The target is a cytochrome c from Campylobacterota, possibly a single domain of it: MKKVLLTGVMSLALSVSSLSAYDLKSNMLLLNAELREVQQSFISSDKKGVKDSIQRFAKHANDLLGNQKKFEQMLPKDKQNKSNEAVMSAQIIAHNVQIILDAVENKYNQSGKLRREESQRAYTYIEHACFRCHNIVRDEN

The starting design is an 82-residue minibinder: GRRSLLREVIRRIRDSEGALAVLFQMRQVEEVLREGGYSEEEALRIAQQVVKLYNQLPEPRTPEEAARQVARALARVLGLAS

In silico complex, binder last:
Amino acid sequence: MKKVLLTGVMSLALSVSSLSAYDLKSNMLLLNAELREVQQSFISSDKKGVKDSIQRFAKHANDLLGNQKKFEQMLPKDKQNKSNEAVMSAQIIAHNVQIILDAVENKYNQSGKLRREESQRAYTYIEHACFRCHNIVRDEN
Amino acid sequence: GRRSLLREVIRRIRDSEGALAVLFQMRQVEEVLREGGYSEEEALRIAQQVVKLYNQLPEPRTPEEAARQVARALARVLGLAS
Repeated sequence: MKKVLLTGVMSLALSVSSLSAYDLKSNMLLLNAELREVQQSFISSDKKGVKDSIQRFAKHANDLLGNQKKFEQMLPKDKQNKSNEAVMSAQIIAHNVQIILDAVENKYNQSGKLRREESQRAYTYIEHACFRCHNIVRDEN
Repeated sequence: GRRSLLREVIRRIRDSEGALAVLFQMRQVEEVLREGGYSEEEALRIAQQVVKLYNQLPEPRTPEEAARQVARALARVLGLAS
């Protein structure tokens, strides 16, 4: 009884993981929540919080948007020709995530003022890329 | 060659909306170097040397000026200035 139930739960967990890769709405809500965490970490001047939250966001954003064919399969048929917008958004997101990480880690020995200004600007580019992709490829246009 | 790396760095910075951001500029330097065959460690080390020289220059006013100043600094680090 317990052994069979545990095996069933493991199978369901794998199936749920695969299904969540295809659920566009749930993934977009997750990304939005993760961007909120990034924003809150910036407001709190929480350097570790910024790093941790942007890395979580970046992983999930790449899983959703980084493979054009996979993302295309999640779109309604009449919007599949707009999958290029997701790839463009993923590239913008990836570039700006790295800018934020470089700023947090002071990779190039720049002033705190410069790093704050450039990382905050990078965050706004990420936010716009998400809204642009959301508005173009969903029914809410 | 190494001069093609300079041209590519100029192009990427000049043609970008983030051209005046220093962190963006140095990321372009690193990426172009890695695509040109430099290791990740060496590309980072070179970019860090480039930014030290770049910071000695007046703040650029345009993407074109920023691209030229980054390329000038990179050329000095790579030993291409003559």

The site consists of two helical stretches of the target and the loop between them, which carries K107, Y108 and Q110. The binder's second helix lies against target I99, Y108, L114 and E118, while its third helix reaches K107. All structures here are modeled, so every effect on binding is a prediction rather than a measurement. Each design is built from, and compared with, the best so far, called the parent sequence.

The first swap is L to H at position 23, in the binder's second helix, where leucine touches target I99, A103, Y108, L114 and E118. Predicted affinity increases, and H23 is carried forward. Histidine rests against target D102, A103, Y108, Q110 and R115, keeping a backbone hydrogen bond to E118 and adding one from its side chain. A polar ring probably suits this partly charged pocket.

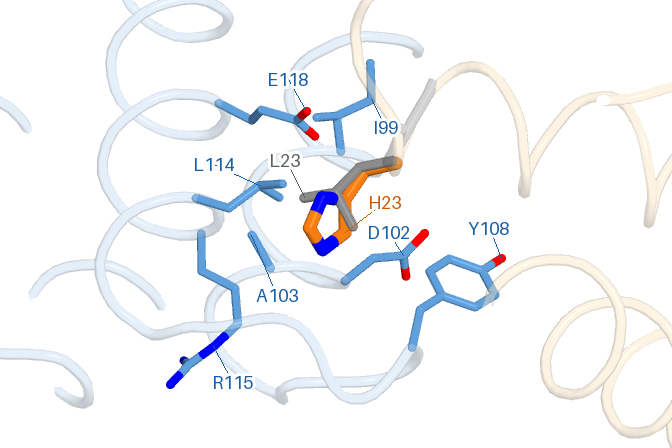
L to H at position 23, with the old side chain gray, the new one orange, and target residues including D102, Y108 and E118 blue. Only one of the repeated predictions is pictured each time, with dashes for its possible hydrogen bonds; the text follows the consensus of the predictions, so the two can differ.

The next design combines E to F at position 17, A to K at position 21 and R to W at position 27. Loop residues E17 and A21 touch target Y125 and E118, respectively; R27, in the second helix, meets target Q98 and hydrogen-bonds to H95. The combination underperforms badly in silico. No reliable binding pose emerges, and blame cannot yet be assigned.

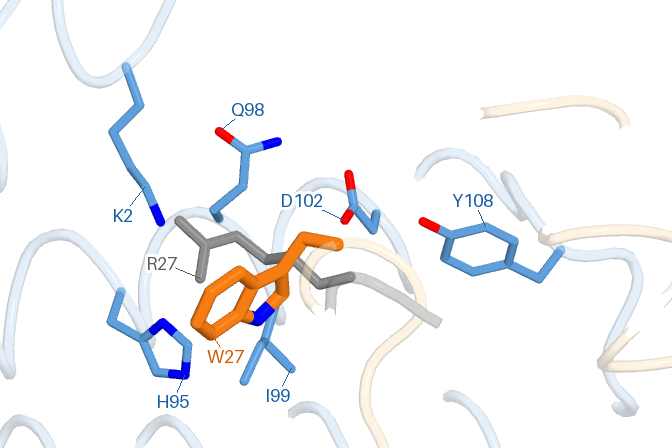
R to W at position 27, overlaid on the parent's pose near target H95, Q98 and D102.

E to K at position 35 changes a second-helix residue with no steady target contact. Predicted affinity is about the same, and the parent sequence stays. Lysine finds no partner either, which likely explains the tolerance.

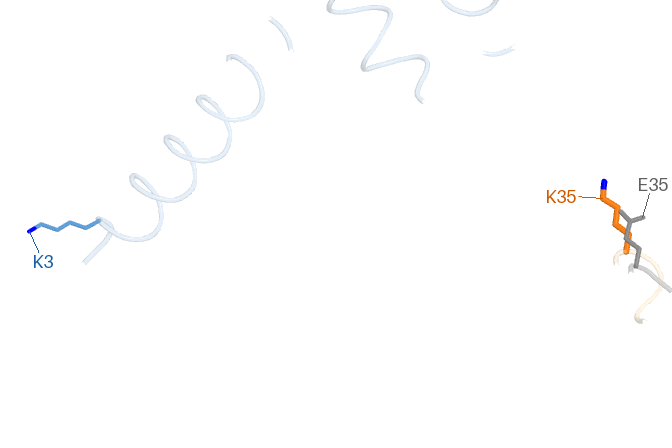
E to K at position 35, with target K3.

Three swaps follow: E to M at position 17, V to S at position 22 and R to N at position 27. On the target, E17 touches Y125, V22 touches Q110 and L114, and R27 touches H95 and Q98. Predicted affinity decreases. Methionine retains Y125 and serine hydrogen-bonds to Q110, but the L114 contact goes and asparagine only grazes the target. Lost packing may be responsible.

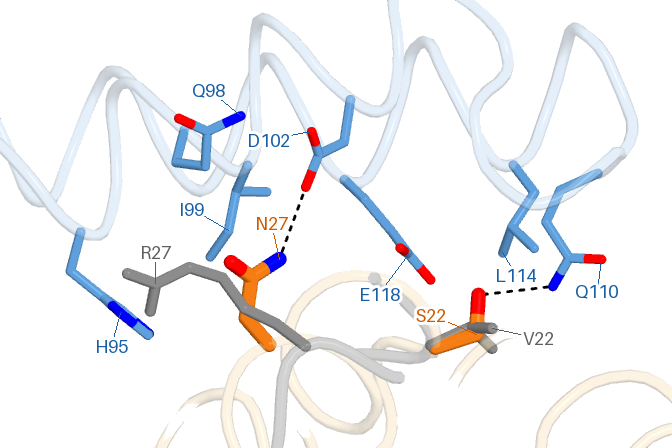
R to N at position 27 and V to S at position 22, with target H95, Q98, Q110 and L114.

Another design makes E to D at position 17, H to S at position 23 and F to Y at position 24. E17 lies against target Y125, H23 fills its pocket, and F24 meets target H95 and I99. These swaps are expected to hurt greatly. No dependable pose results; emptying the histidine pocket is one possible cause.

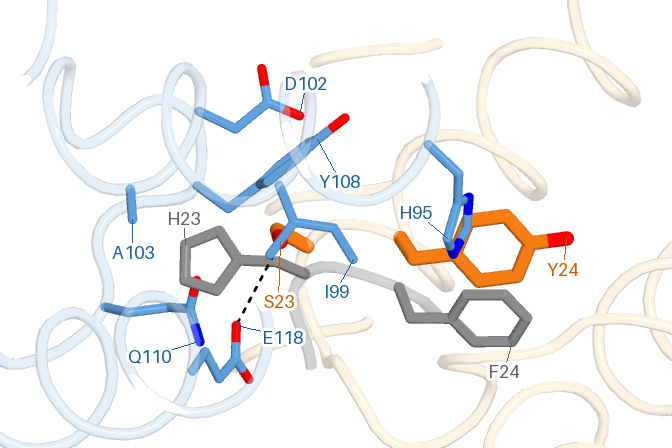
H to S at position 23 and F to Y at position 24, with target I99, Y108 and E118.

In the third helix, Q to V at position 48 replaces a glutamine hydrogen-bonded to the backbone of target K107. Predicted affinity is lower. The binder adopts a different pose, with valine against target Q91, I92 and H95, perhaps because this side chain cannot supply the locating hydrogen bond.

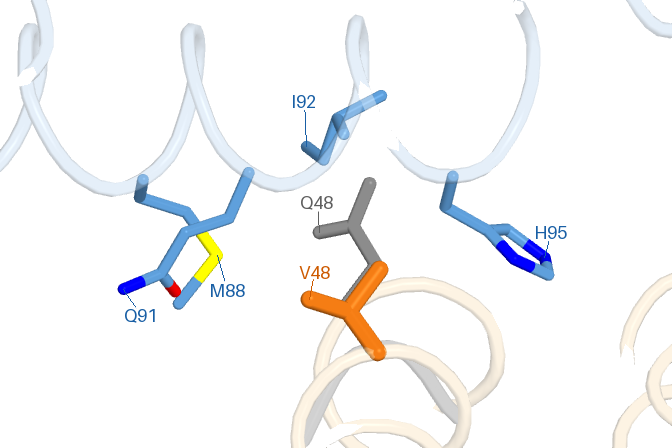
Q to V at position 48, with the parent overlaid on the variant's pose near target Q91, I92 and H95.

R to W at position 27 now comes alone, replacing the arginine beside target H95 and Q98. Predicted affinity decreases sharply, with no convincing pose. This swap could therefore account for the earlier triple containing it. A bulky, rigid ring seems a poor substitute for a flexible, charged chain.

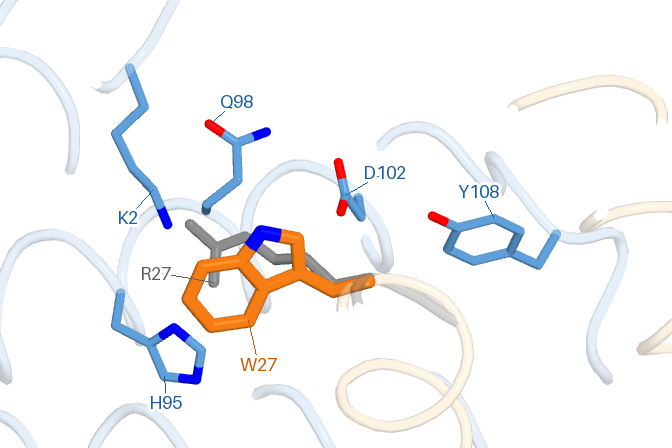
R to W at position 27, overlaid on the parent's pose beside target H95, Q98 and Y108.

H to N at position 23 alters the residue nestled against target Y108 and bonded to E118. The design underperforms severely in silico and cannot be placed reliably. Polarity alone appears insufficient; the ring's size and shape probably matter.

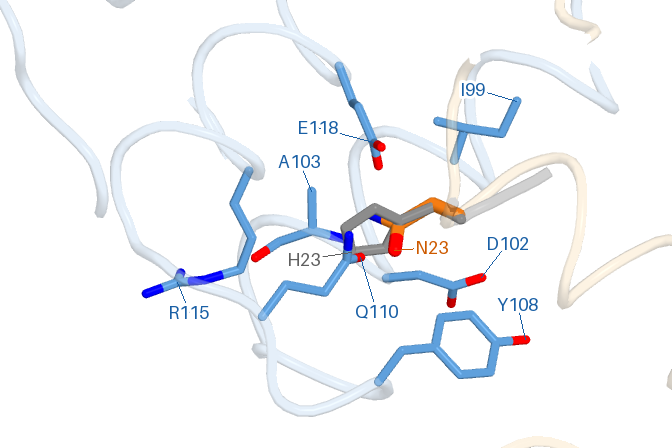
H to N at position 23, with target D102, Y108 and E118.

A to S at position 21 changes the loop alanine touching target E118. Predicted affinity is essentially unchanged, so alanine stays. Serine hydrogen-bonds to E118 while binder R27 loses its bond to target H95, possibly an even trade.

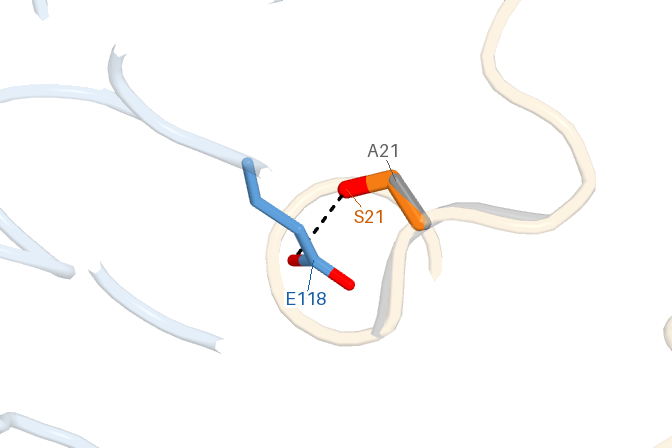
A to S at position 21, with target E118.

Next come L to F at position 20, Q to R at position 48 and V to A at position 51. L20 brushes target E118, Q48 bonds to the target K107 backbone, and V51 grazes target Y108 and Q110. This design outperforms the parent sequence in silico, and all three swaps are kept. Arginine preserves the backbone bond and joins binder L44 and A47 in new packing around Y108. Binder R27 exchanges its bond to target H95 for a salt bridge with D102, while F20 and A51 remain peripheral. Enclosing Y108 plausibly contributes, though no swap is isolated.

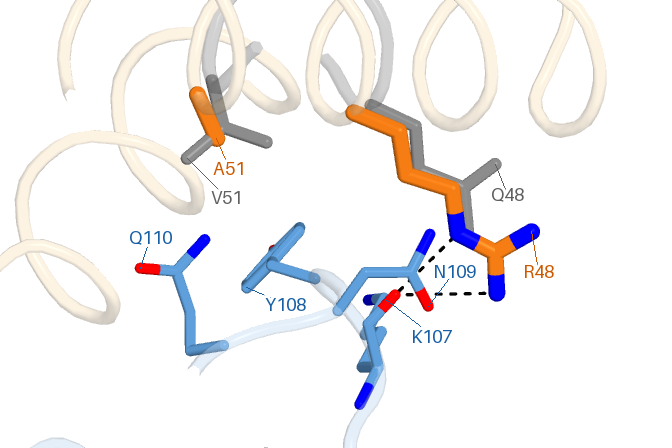
Q to R at position 48 and V to A at position 51, with target K107, Y108 and Q110.

L to K at position 44 replaces a third-helix leucine lying against target K107 and Y108. The swap is expected to hurt. Lysine scarcely reaches K107, and binder R27 loses its salt bridge. Reduced packing and neighboring positive charges are likely causes.

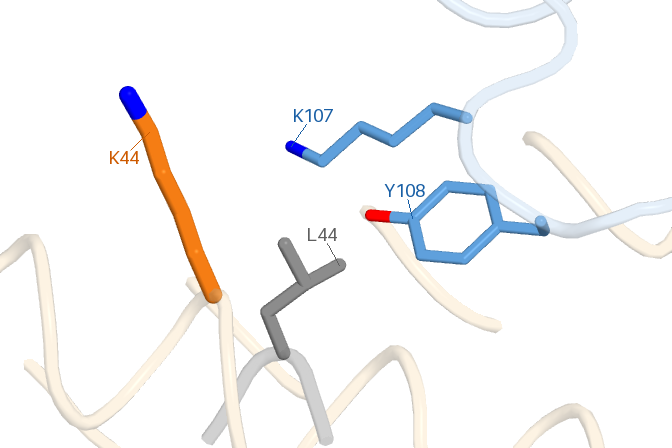
L to K at position 44, with target K107 and Y108.

A further design joins F to H at position 24, M to Y at position 26 and R to N at position 48. On the target, F24 touches H95 and I99, M26 touches Y108, and R48 engages K107 and Y108. Predicted affinity is lower. Tyrosine adds contact with target Q110 and asparagine a bond to N109, but histidine loses I99, and binder N55 loses its bond to Q110. The losses may outweigh the gains.

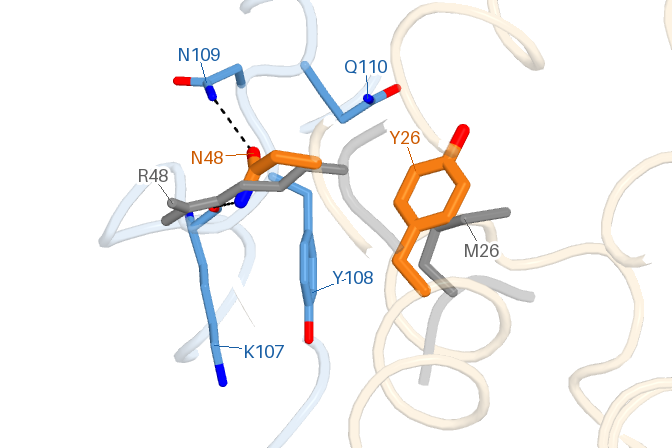
R to N at position 48 and M to Y at position 26, with target Y108, N109 and Q110.

R to P at position 48 exchanges that same arginine beside target K107 and Y108. Predicted affinity is far lower, and the pose is uncertain. Proline cannot donate the hydrogen bond and probably distorts the helix.

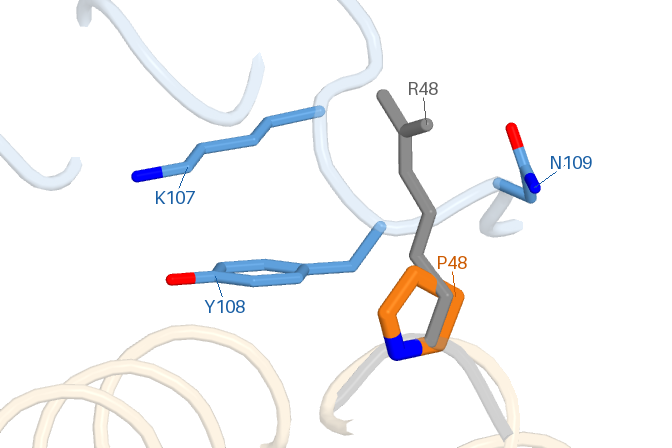
R to P at position 48, overlaid on the parent's pose near target K107 and Y108.

A to Q at position 21 revisits the alanine against target E118. The swap is expected to make little difference and is not kept. Glutamine also reaches target R121, but binder R27 loses its salt bridge, perhaps canceling any benefit.

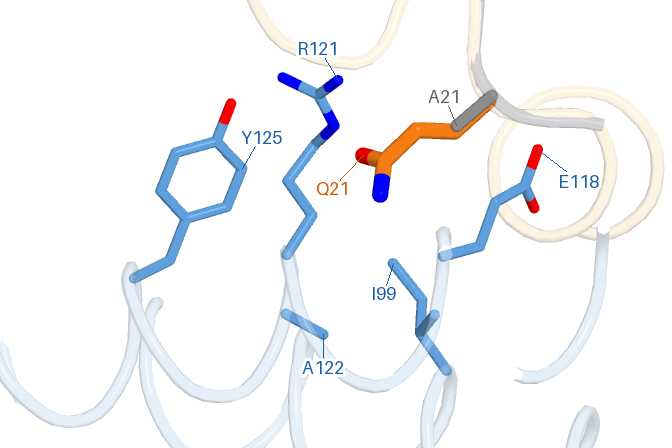
A to Q at position 21, with target E118 and R121.

M to E at position 26 replaces the second-helix methionine resting on target Y108. Predicted affinity decreases steeply, leaving no trustworthy pose. Burying a carboxylate against the ring would probably cost favorable interactions with water.

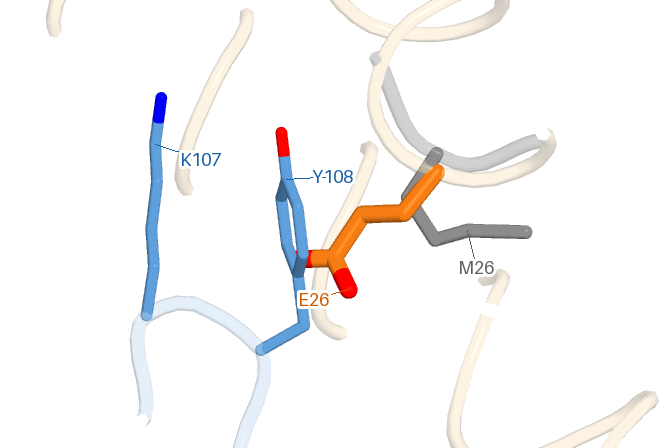
M to E at position 26, overlaid on the parent's pose near target K107 and Y108.

M to R at position 26 puts the opposite charge at the same contact with target Y108. It also underperforms heavily in silico, without a settled pose. Together, the two designs suggest a need for uncharged packing here.

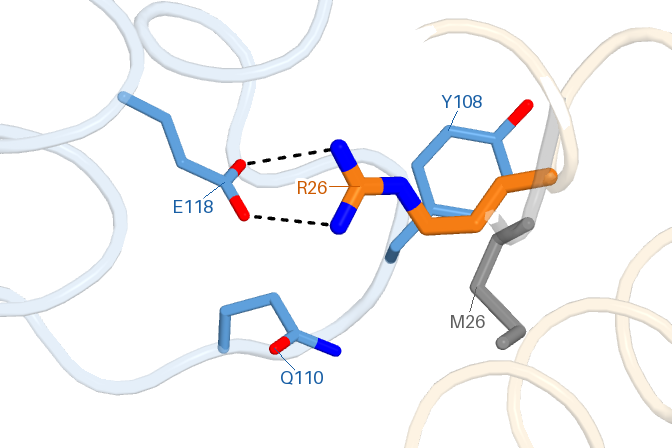
M to R at position 26, with target Y108, Q110 and E118.

A to M at position 47 enlarges a third-helix residue touching target Y108. This is expected to hurt substantially. Methionine still meets Y108, but binder L44 and R48 no longer do, suggesting that its bulk crowds them out.

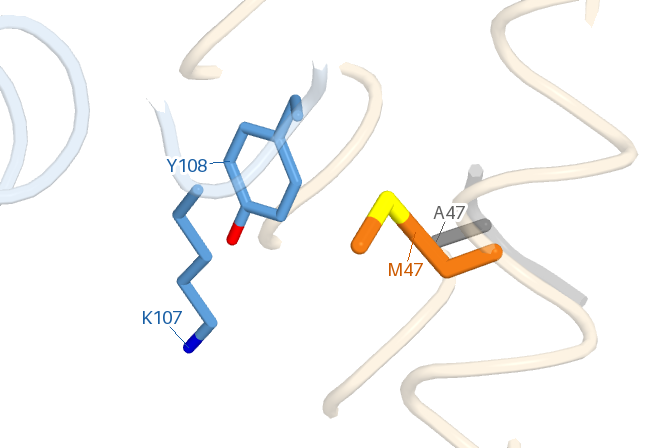
A to M at position 47, with target K107 and Y108.

G to Y at position 18 changes a loop glycine with no consistent target contact. Predicted affinity is higher, and Y18 is retained. Tyrosine lies against target H95, N96 and Y125 and hydrogen-bonds to N96, probably helping by extending the interface.

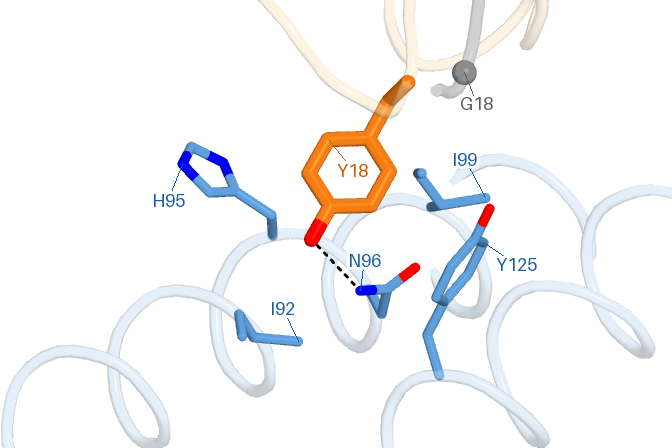
G to Y at position 18, with target H95, N96 and Y125.

The best design overall carries Y18, F20, H23, R48 and A51, and its predicted affinity is far higher than that of the start: GRRSLLREVIRRIRDSEYAFAVHFQMRQVEEVLREGGYSEEEALRIARQVAKLYNQLPEPRTPEEAARQVARALARVLGLAS

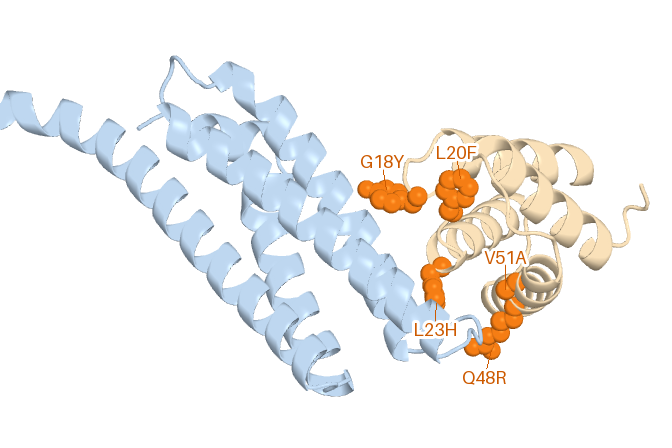
The final complex, with the target pale blue, the binder pale orange and side chains differing from the start as orange spheres.

The predictions favor a binder that surrounds target Y108, using nonpolar M26 and L44, a small A47, and an R48 that also hydrogen-bonds to the target K107 backbone. They favor histidine at position 23 to engage target E118, tyrosine at position 18 to reach target N96 and Y125, and a long, positive side chain at position 27 near target D102. Binder V22 and F24 cover target L114 and I99, while binder E30 and N55, never varied, make polar contacts with target K107 and Q110, respectively. Positions 21 and 35 tolerate the single swaps tried. The models disfavor charge at position 26, lysine at 44, bulk at 47, valine or proline at 48, tryptophan at 27 and smaller polar residues at 23.